User: An exposed protein surface that mixes oily and charged side chains poses a chemical problem: a binder must shield the oily groups from water without stranding the charges. How does a 63-residue helical minibinder manage that on an archaeal SCP2 domain-containing protein?

Target: MSSKDILSVIVDGVNANPNVSKEIASWDKIIQFKLSDSPSYYVHVSQGKFSLAEGEKTPASATISAADSVLTEIFTGATDPVKAFLQGKVKISGDIFGAQKLTGIISKARK

Starting binder: SEEDELEEAFYLAMDHEDSKNPEVQRLAREIFEELIKLKKGSRKKIIRLLKKLKRAVDRDKRQ

Co-folded model of the target and the binder:
Amino acid sequence: MSSKDILSVIVDGVNANPNVSKEIASWDKIIQFKLSDSPSYYVHVSQGKFSLAEGEKTPASATISAADSVLTEIFTGATDPVKAFLQGKVKISGDIFGAQKLTGIISKARK
Amino acid sequence: SEEDELEEAFYLAMDHEDSKNPEVQRLAREIFEELIKLKKGSRKKIIRLLKKLKRAVDRDKRQ
């Protein structure tokens, strides 16, 4: 199961959660994921909702670069996204705090 | 440990980067800039900035 497949399920769950919608109500951000071993995808946060799409969207608020397995570990909660960043397993350019806030919401939501 | 302190600095800076208190916001954003660099000396500077940020947050809470 790819990180994109896992994220798709999580996005559906997050979009149904009014507490998350309230937290991100004012957000208008694109977080680009560039994978070393799989096609790219991005998340657009707008109007209190996440949307997931394949490909690249420019300009993005932040770009997260990693192997698919690393993103899988983050999205399933097996690895803390901040630890992965500090360990160099994930490279982030742009809005690093926005990117980590997003991955934190995703990681917690899969509970 | 140094890793634990770096993680703490990351999370505290993330929580305060948009603070309405200008000293708190400035310190949080300085930690952000050092995290982006992550060059020789950055870890030590981040830990010093973390101590300053903790004090500034504490002062802000007391107002």
């Amino acid at each position: 199961m790819s990180s994109k497949d896992i994220l798709s399920v999580i996005v559906d769950g997050v979009n149904a959660n009014p507490n998350v919608s309230k937290e991100i109500a004012s957000w208008d951000k694109i977080i680009q994921f560039k994978l070393s071993d799989s096609p790219s995808y991005y998340v657009h946060v707008s109007q209190g909702k996440f949307s997931l799409a394949e490909g690249e969207k420019t300009p993005a608020s932040a770009t997260i670069s990693a192997a698919d397995s690393v993103l899988t570990e983050i999205f399933t909660g097996a690895t803390d996204p901040v630890k992965a960043f500090l360990q160099g397993k994930v490279k982030i350019s742009g809005d690093i705090f926005g990117a980590q806030k997003l991955t934190g919401i995703i990681s917690k939501a899969r509970k | 440990s140094e890793e634990d302190e770096l993680e703490e600095a990351f999370y505290l800076a993330m929580d305060h980067e948009d603070s309405k208190n200008p000293e708190v916001q400035r310190l949080a954003r300085e930690i952000f800039e050092e995290l982006i660099k992550l060059k020789k000396g950055s870890r030590k500077k981040i830990i010093r900035l973390l101590k300053k940020l903790k004090r500034a947050v504490d002062r802000d809470k007391r107002q």

Advisor: Structures and outcomes here are all computed, not measured: each effect comes from comparing predicted interfaces. Every swap is in the binder, and residues numbered 80 or above are the target's. The starting design is the current lead, though the prediction cannot place it reliably on the target.

User: How would you describe the impact of A13→F, in helix 1, on binding? A13 has no established contacts.

Advisor: Negative, most likely. The mutant also lacks a dependable pose, so there are no contacts to explain the drop.

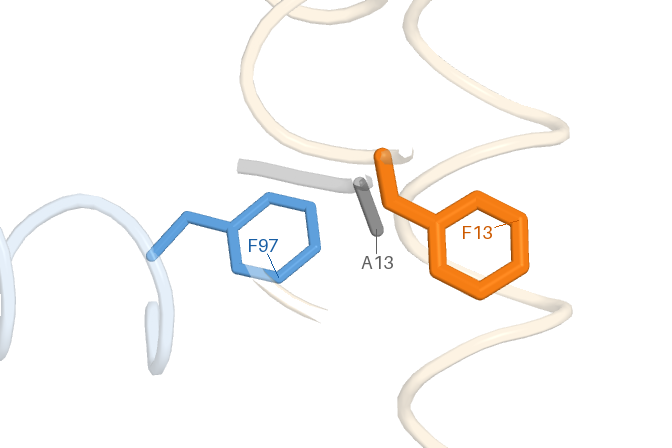
A13→F near target F97; in close-ups, old side chains are gray, new ones orange and target residues blue. In every panel, a dashed line is a polar contact in that particular model; only those that persist from model to model count as bonds in the text.

User: E17→D in the loop with A28→I in helix 2, neither with known contacts: good idea or bad idea?

Advisor: Bad idea; predicted binding drops. The placement stays uncertain, and neither the shorter acid nor the bulkier helix residue can be singled out.

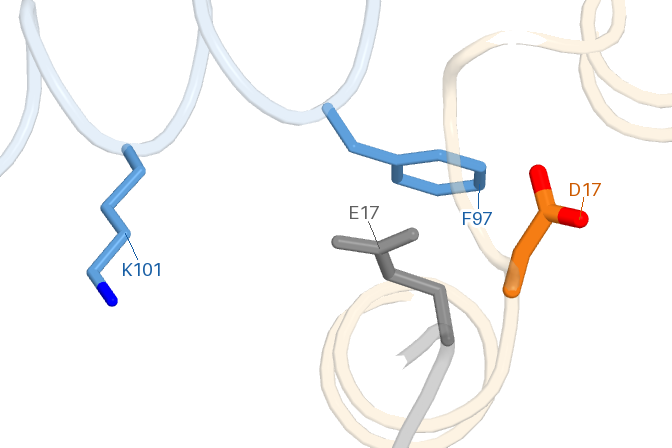
E17→D with target F97 and K101.

User: Is E17→D going to bind worse when paired instead with L35→M, at another helix 2 position without a known partner?

Advisor: No, about equally in the prediction. Both swaps are conservative, the pose remains unresolved, and the starting design stays.

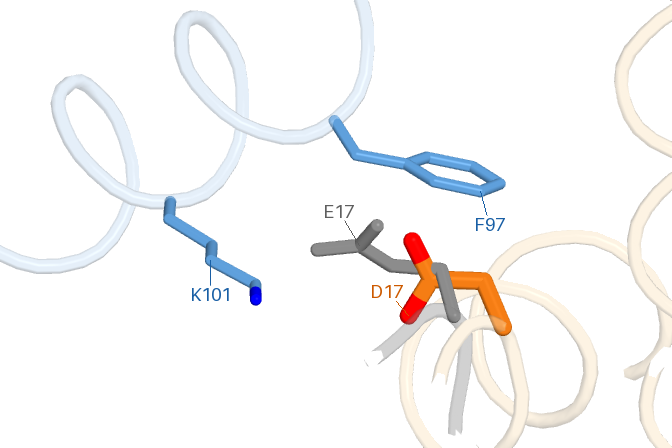
E17→D beside target F97 and K101.

User: Determine whether A13→Y with F32→M in helix 2 retains, exceeds or falls short of the current lead's binding. Neither old residue has a defined contact.

Advisor: It is predicted to fall short, again without a reliable pose. Both mutants with a ring at 13 do worse, hinting that bulk is unwelcome there, though F32→M may contribute.

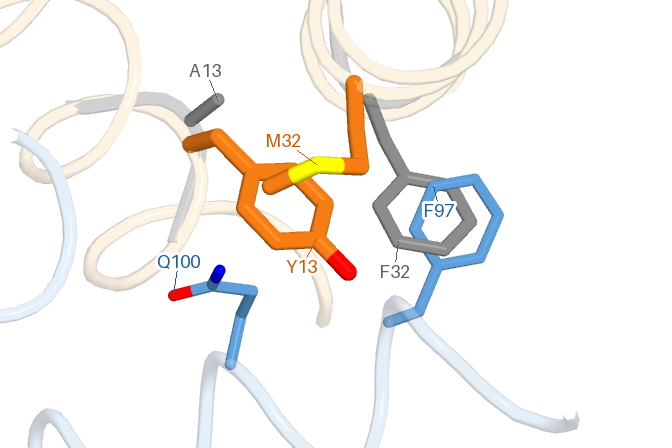
F32→M and A13→Y with target F97 and Q100.

User: Assess whether I36→N in helix 2 with L38→G in the following loop damages binding. Neither has an assigned partner yet.

Advisor: It doesn't; predicted binding improves, and this becomes the current lead. A definite pose emerges, with N36 resting against target F85, I92 and I96 and hydrogen-bonding to the I92 backbone. G38 only grazes G88. An amide can satisfy an exposed backbone group as isoleucine cannot, and glycine may free the loop, but their shares are unknown.

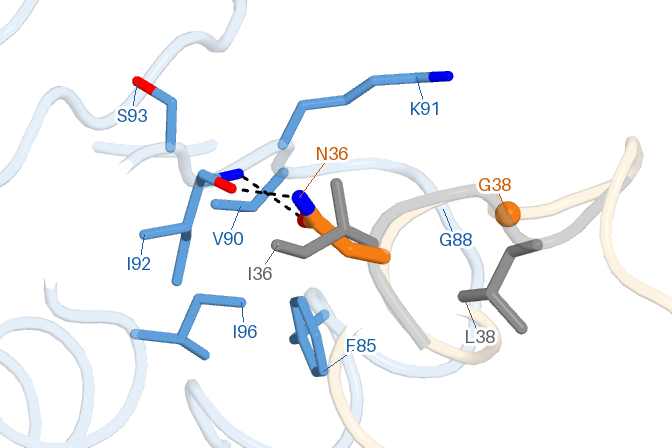
I36→N and L38→G with target F85, G88, I92 and I96.

User: What is the impact of N36→F? It replaces the amide that bonds to I92 and lies against F85 and I96.

Advisor: Negative, most likely, and the pose becomes uncertain again. Phenylalanine might seem suited to those oily neighbors, but it is larger and its ring cannot make that bond. This suggests the asparagine itself matters.

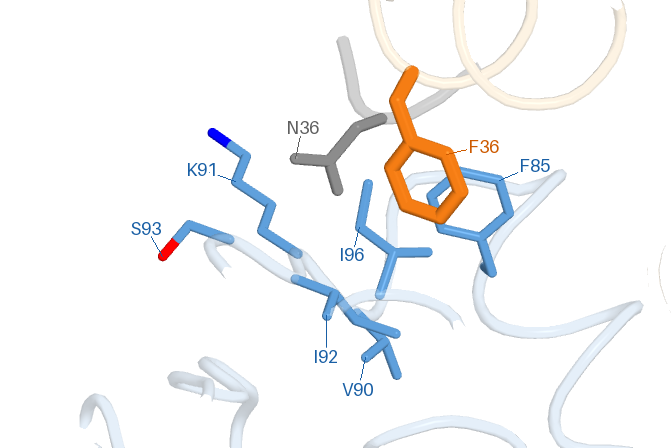
N36→F with target F85, I92 and I96.

User: F32→A, where the ring leans on target I96: good idea or bad idea?

Advisor: Good idea; predicted affinity rises sharply, making this the current lead. A32 meets target F97, as do binder F10 and A13. E7 moves from L86 to K83, while L35 loses L86 and N36 loses F85. Removing the ring plausibly makes room for F97 between the binder's helices.

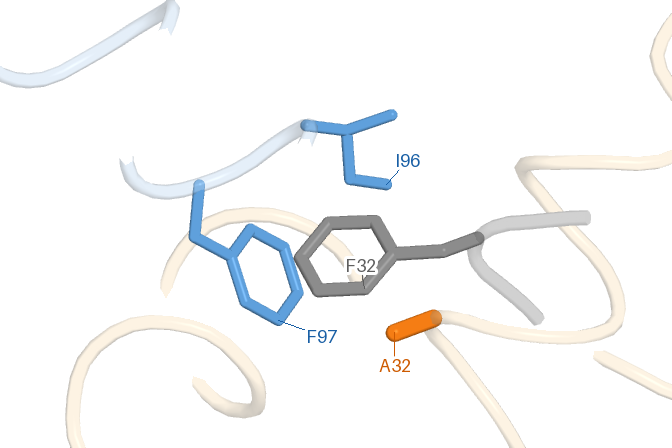
F32→A with target I96 and F97.

User: Is E7→A with Q25→R going to bind worse? E7, in helix 1, lies against target K83 and near the like-charged D80; Q25, in helix 2, has no lasting contact.

Advisor: Yes, worse in the model. A7 merely brushes L86, and R25 finds no partner. Binder F10, L35 and N36 pick up oily contacts, but M14 leaves Q100 and L35 leaves I96. Losing the K83 contact may matter, though this pair cannot establish that.

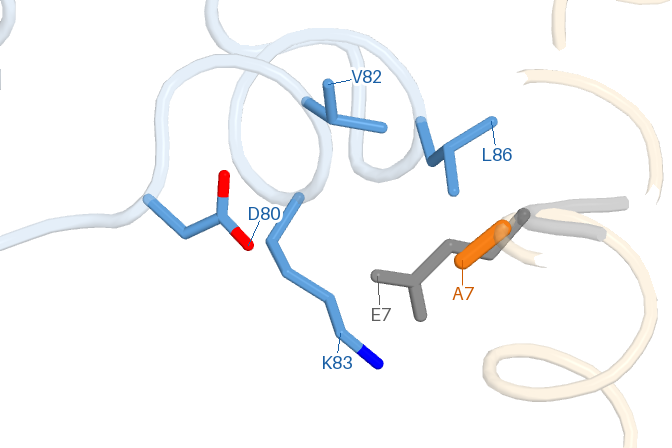
E7→A with target D80, V82, K83 and L86.

User: Does A32→Y retain, exceed or fall short of the current lead? The alanine touches F97.

Advisor: It falls far short in the prediction. Y32 contacts I96 and F97 and hydrogen-bonds to the G94 backbone, but E7 loses K83 and binder R43 loses its bond to the L86 backbone. The restored bulk probably spoils the wider fit, outweighing the local gains.

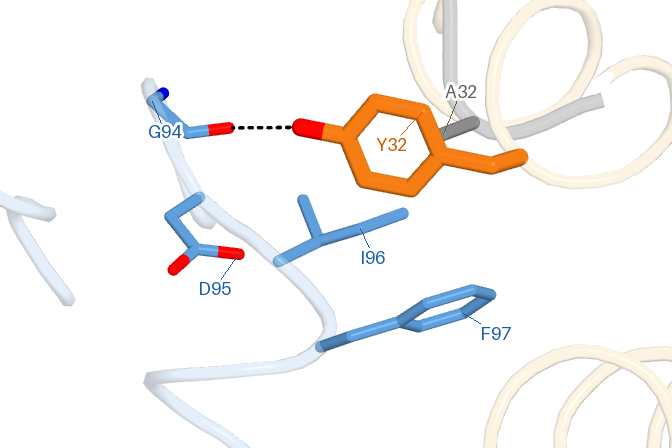
A32→Y with target G94, I96 and F97.

User: Assess whether D18→A in the loop with Q25→R damages binding. Neither residue holds on to the target.

Advisor: It doesn't; predicted binding is stable, and the current lead stays. Neither replacement engages the target either, although a neutral pair need not mean two neutral swaps.

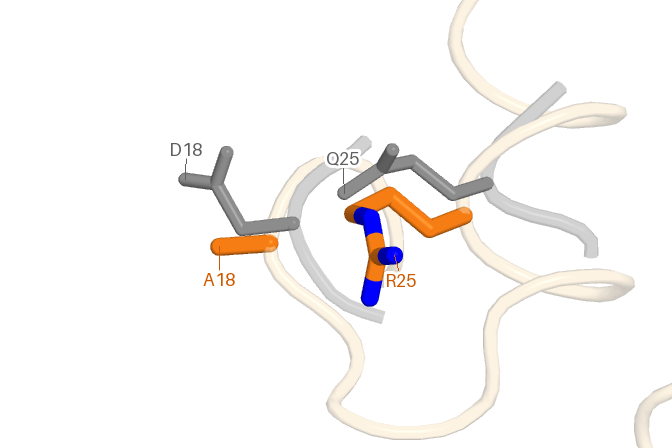
D18→A and Q25→R, with no target residue close enough to draw.

User: How would you describe E7→A alone, removing the glutamate that sits by K83 and D80?

Advisor: Strongly negative, most likely. A7 only skims V82 and L86, while M14 loses Q100 and L35 loses I96. Glutamate's reach and charge beside the positive K83 seem worth more than any repulsion from D80. Why the loss is milder alongside Q25→R is unclear.

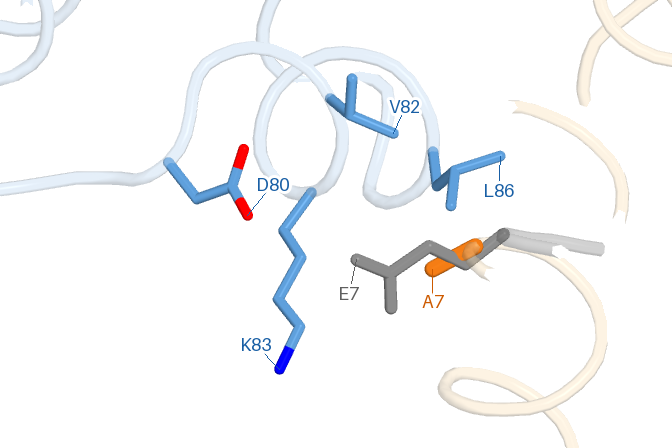
E7→A near target D80, V82, K83 and L86.

User: E7→A with D18→A, replacing the K83 partner and a loop acid with no partner: good idea or bad idea?

Advisor: Bad idea; predicted binding drops steeply. A7 hardly reaches L86 and A18 stays clear of the target. L35 trades I96 for L86 and N36 gains I96, but R43's backbone bond goes. E7→A alone is enough for a loss of this kind.

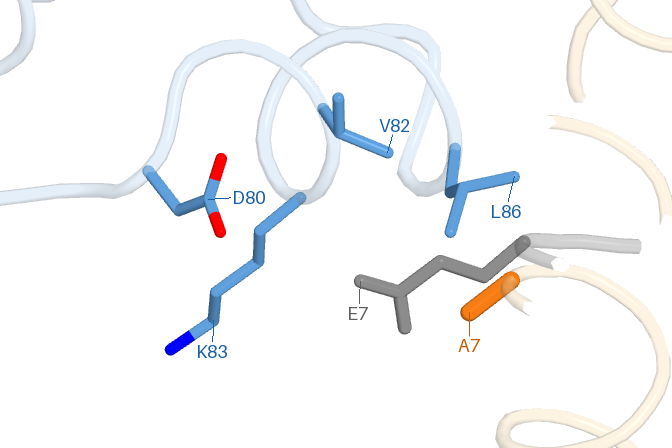
E7→A beside target D80, V82, K83 and L86.

User: Is E3→D with E17→R going to bind worse? E3, in helix 1, grazes L86. E17 rests on F97 and forms a salt bridge with K101, but sits near the acidic D95.

Advisor: Yes, much worse by prediction. D3 has no stable contact. R17 keeps F97 and forms a salt bridge with D95 instead of K101, while M14 loses both Q100 and K101. Reversing the charge may pull this end of the binder away from K101, but E3→D could share responsibility.

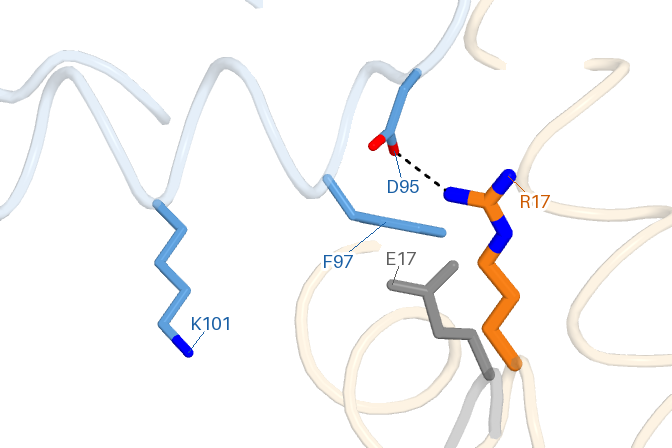
E17→R with target D95, F97 and K101.

User: Determine how Y11→Q compares with the current lead. This helix 1 tyrosine covers target V82.

Advisor: Its predicted binding falls short. Q11 keeps no regular contact, and although E7 and L35 gain L86 and F10 gains I96, the L35 contact with I96 and R43's bond disappear. A flexible polar amide is probably a poorer cover for valine than a flat ring.

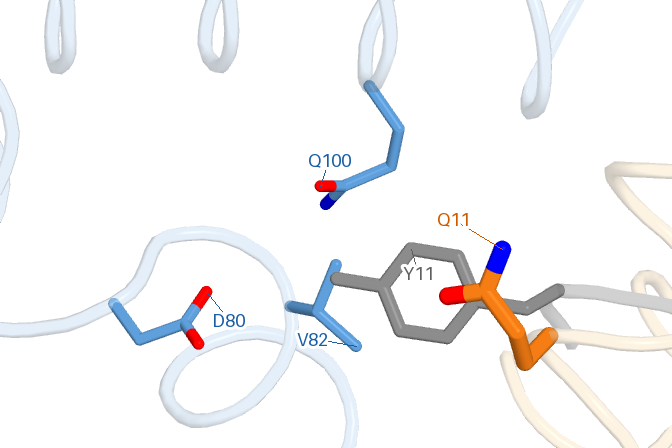
Y11→Q with target D80, V82 and Q100.

User: Assess whether A13→G with R29→L damages binding. A13 sits against F97; R29, in helix 2, has no consistent contact.

Advisor: It doesn't; predicted binding improves, and both swaps enter the current lead. G13 only brushes F97, L29 stays off the target, and F10 gains I96. Extra room at 13 would fit the poorer results with rings there, but leucine could instead be helping the binder's own packing.

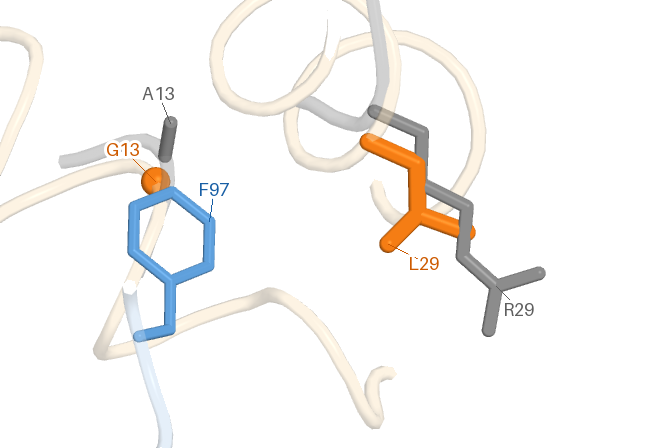
A13→G and R29→L with target F97.

User: What is the impact of L35→V with N36→R? L35 lies on F85, and N36 now hydrogen-bonds to the G94 backbone.

Advisor: Strongly negative, most likely. V35 touches F85 and I96, R36 leans on I96, and Y11 gains a hydrogen bond to D80. However, the G94 bond is gone and binder L6 loses L86. Arginine may be too long to replace asparagine, and valine favors helices less than leucine; either could be responsible.

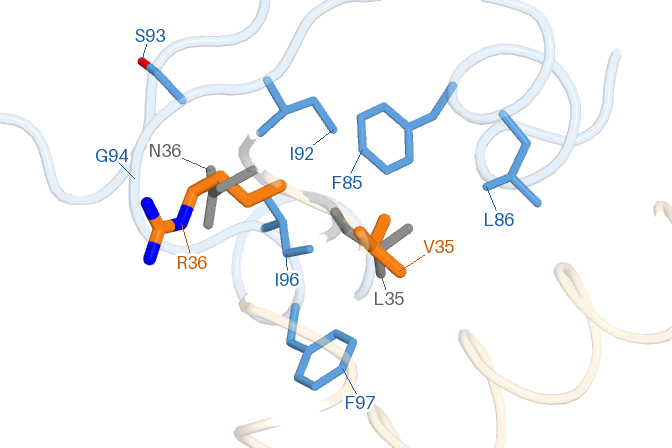
L35→V and N36→R with target F85, L86, G94 and I96.

User: E7→Y with A32→V: good idea or bad idea? E7 still lies by K83 and D80, and A32 by F97.

Advisor: Bad idea; modelled binding drops. Y7 spreads over V82, K83 and L86, V32 over F85, I96 and F97, and L29, L35 and N36 add packing too. Yet F10 loses I96 and N36 loses its G94 bond. Crowding at 32 or the missing charge at 7 may cancel the benefit of more oily contact.

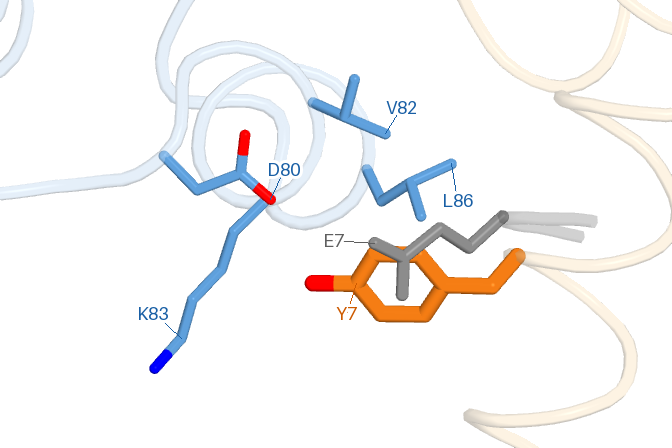
E7→Y with target D80, V82, K83 and L86.

User: Is D18→A alone going to bind worse? The aspartate still has no regular target partner.

Advisor: Yes, far worse in the prediction. A18 makes no contact either, but the pose shifts: E17 leaves F97, L6 leaves L86, and binder L50 meets L86 instead. Direct contacts at 18 cannot explain this. Aspartate may help shape the loop, but D18→A with Q25→R is neutral on the earlier lead, so any such role depends on context.

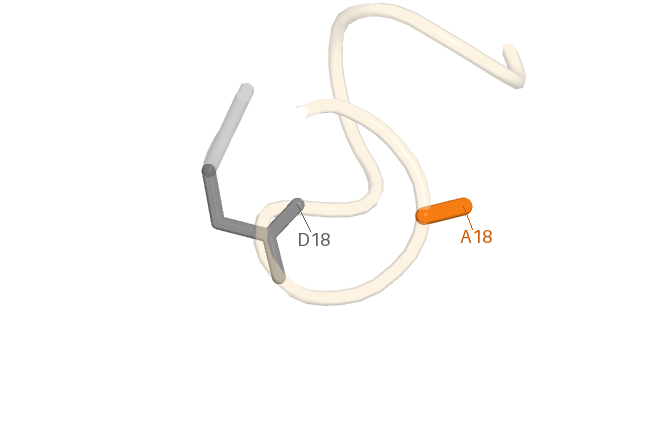
D18→A, with the old binder laid onto the new pose and no target residue close enough to draw.

User: Which design comes out best, and what does this target want?

Advisor: The best carries A13→G, R29→L, F32→A, I36→N and L38→G. It has a confidently modelled interface and is predicted to bind far better than the start.

Final binder: SEEDELEEAFYLGMDHEDSKNPEVQRLALEIAEELNKGKKGSRKKIIRLLKKLKRAVDRDKRQ

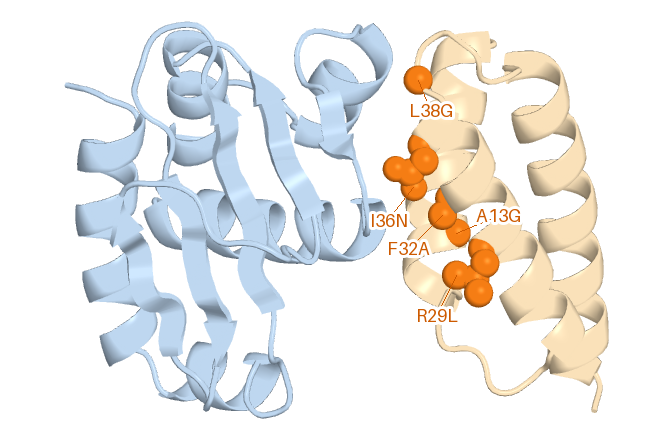
The whole final complex, with the target pale blue, the binder pale orange and side chains that differ from the start as orange spheres.

The predictions favor hydrophobic cover for the target's oily patch. Binder F10 spans V82, F85, I96, F97 and Q100, while L6 covers L86, Y11 covers V82, L35 covers F85, and M14 meets F97, Q100 and K101. Of these, only Y11 is tested alone, and its ring is preferred to glutamine.

Target F97 appears to need room, with alanine at binder position 32 and probably a small residue at 13. Around the patch, the predictions favor glutamate at 7 beside K83, asparagine at 36 for the target's backbone and, less certainly, glutamate at 17 for K101. They argue against rings at 13, 32 or 36, against trimming E7 to escape a nearby like charge, and against assuming that a loop residue such as D18 is dispensable because it does not touch the target.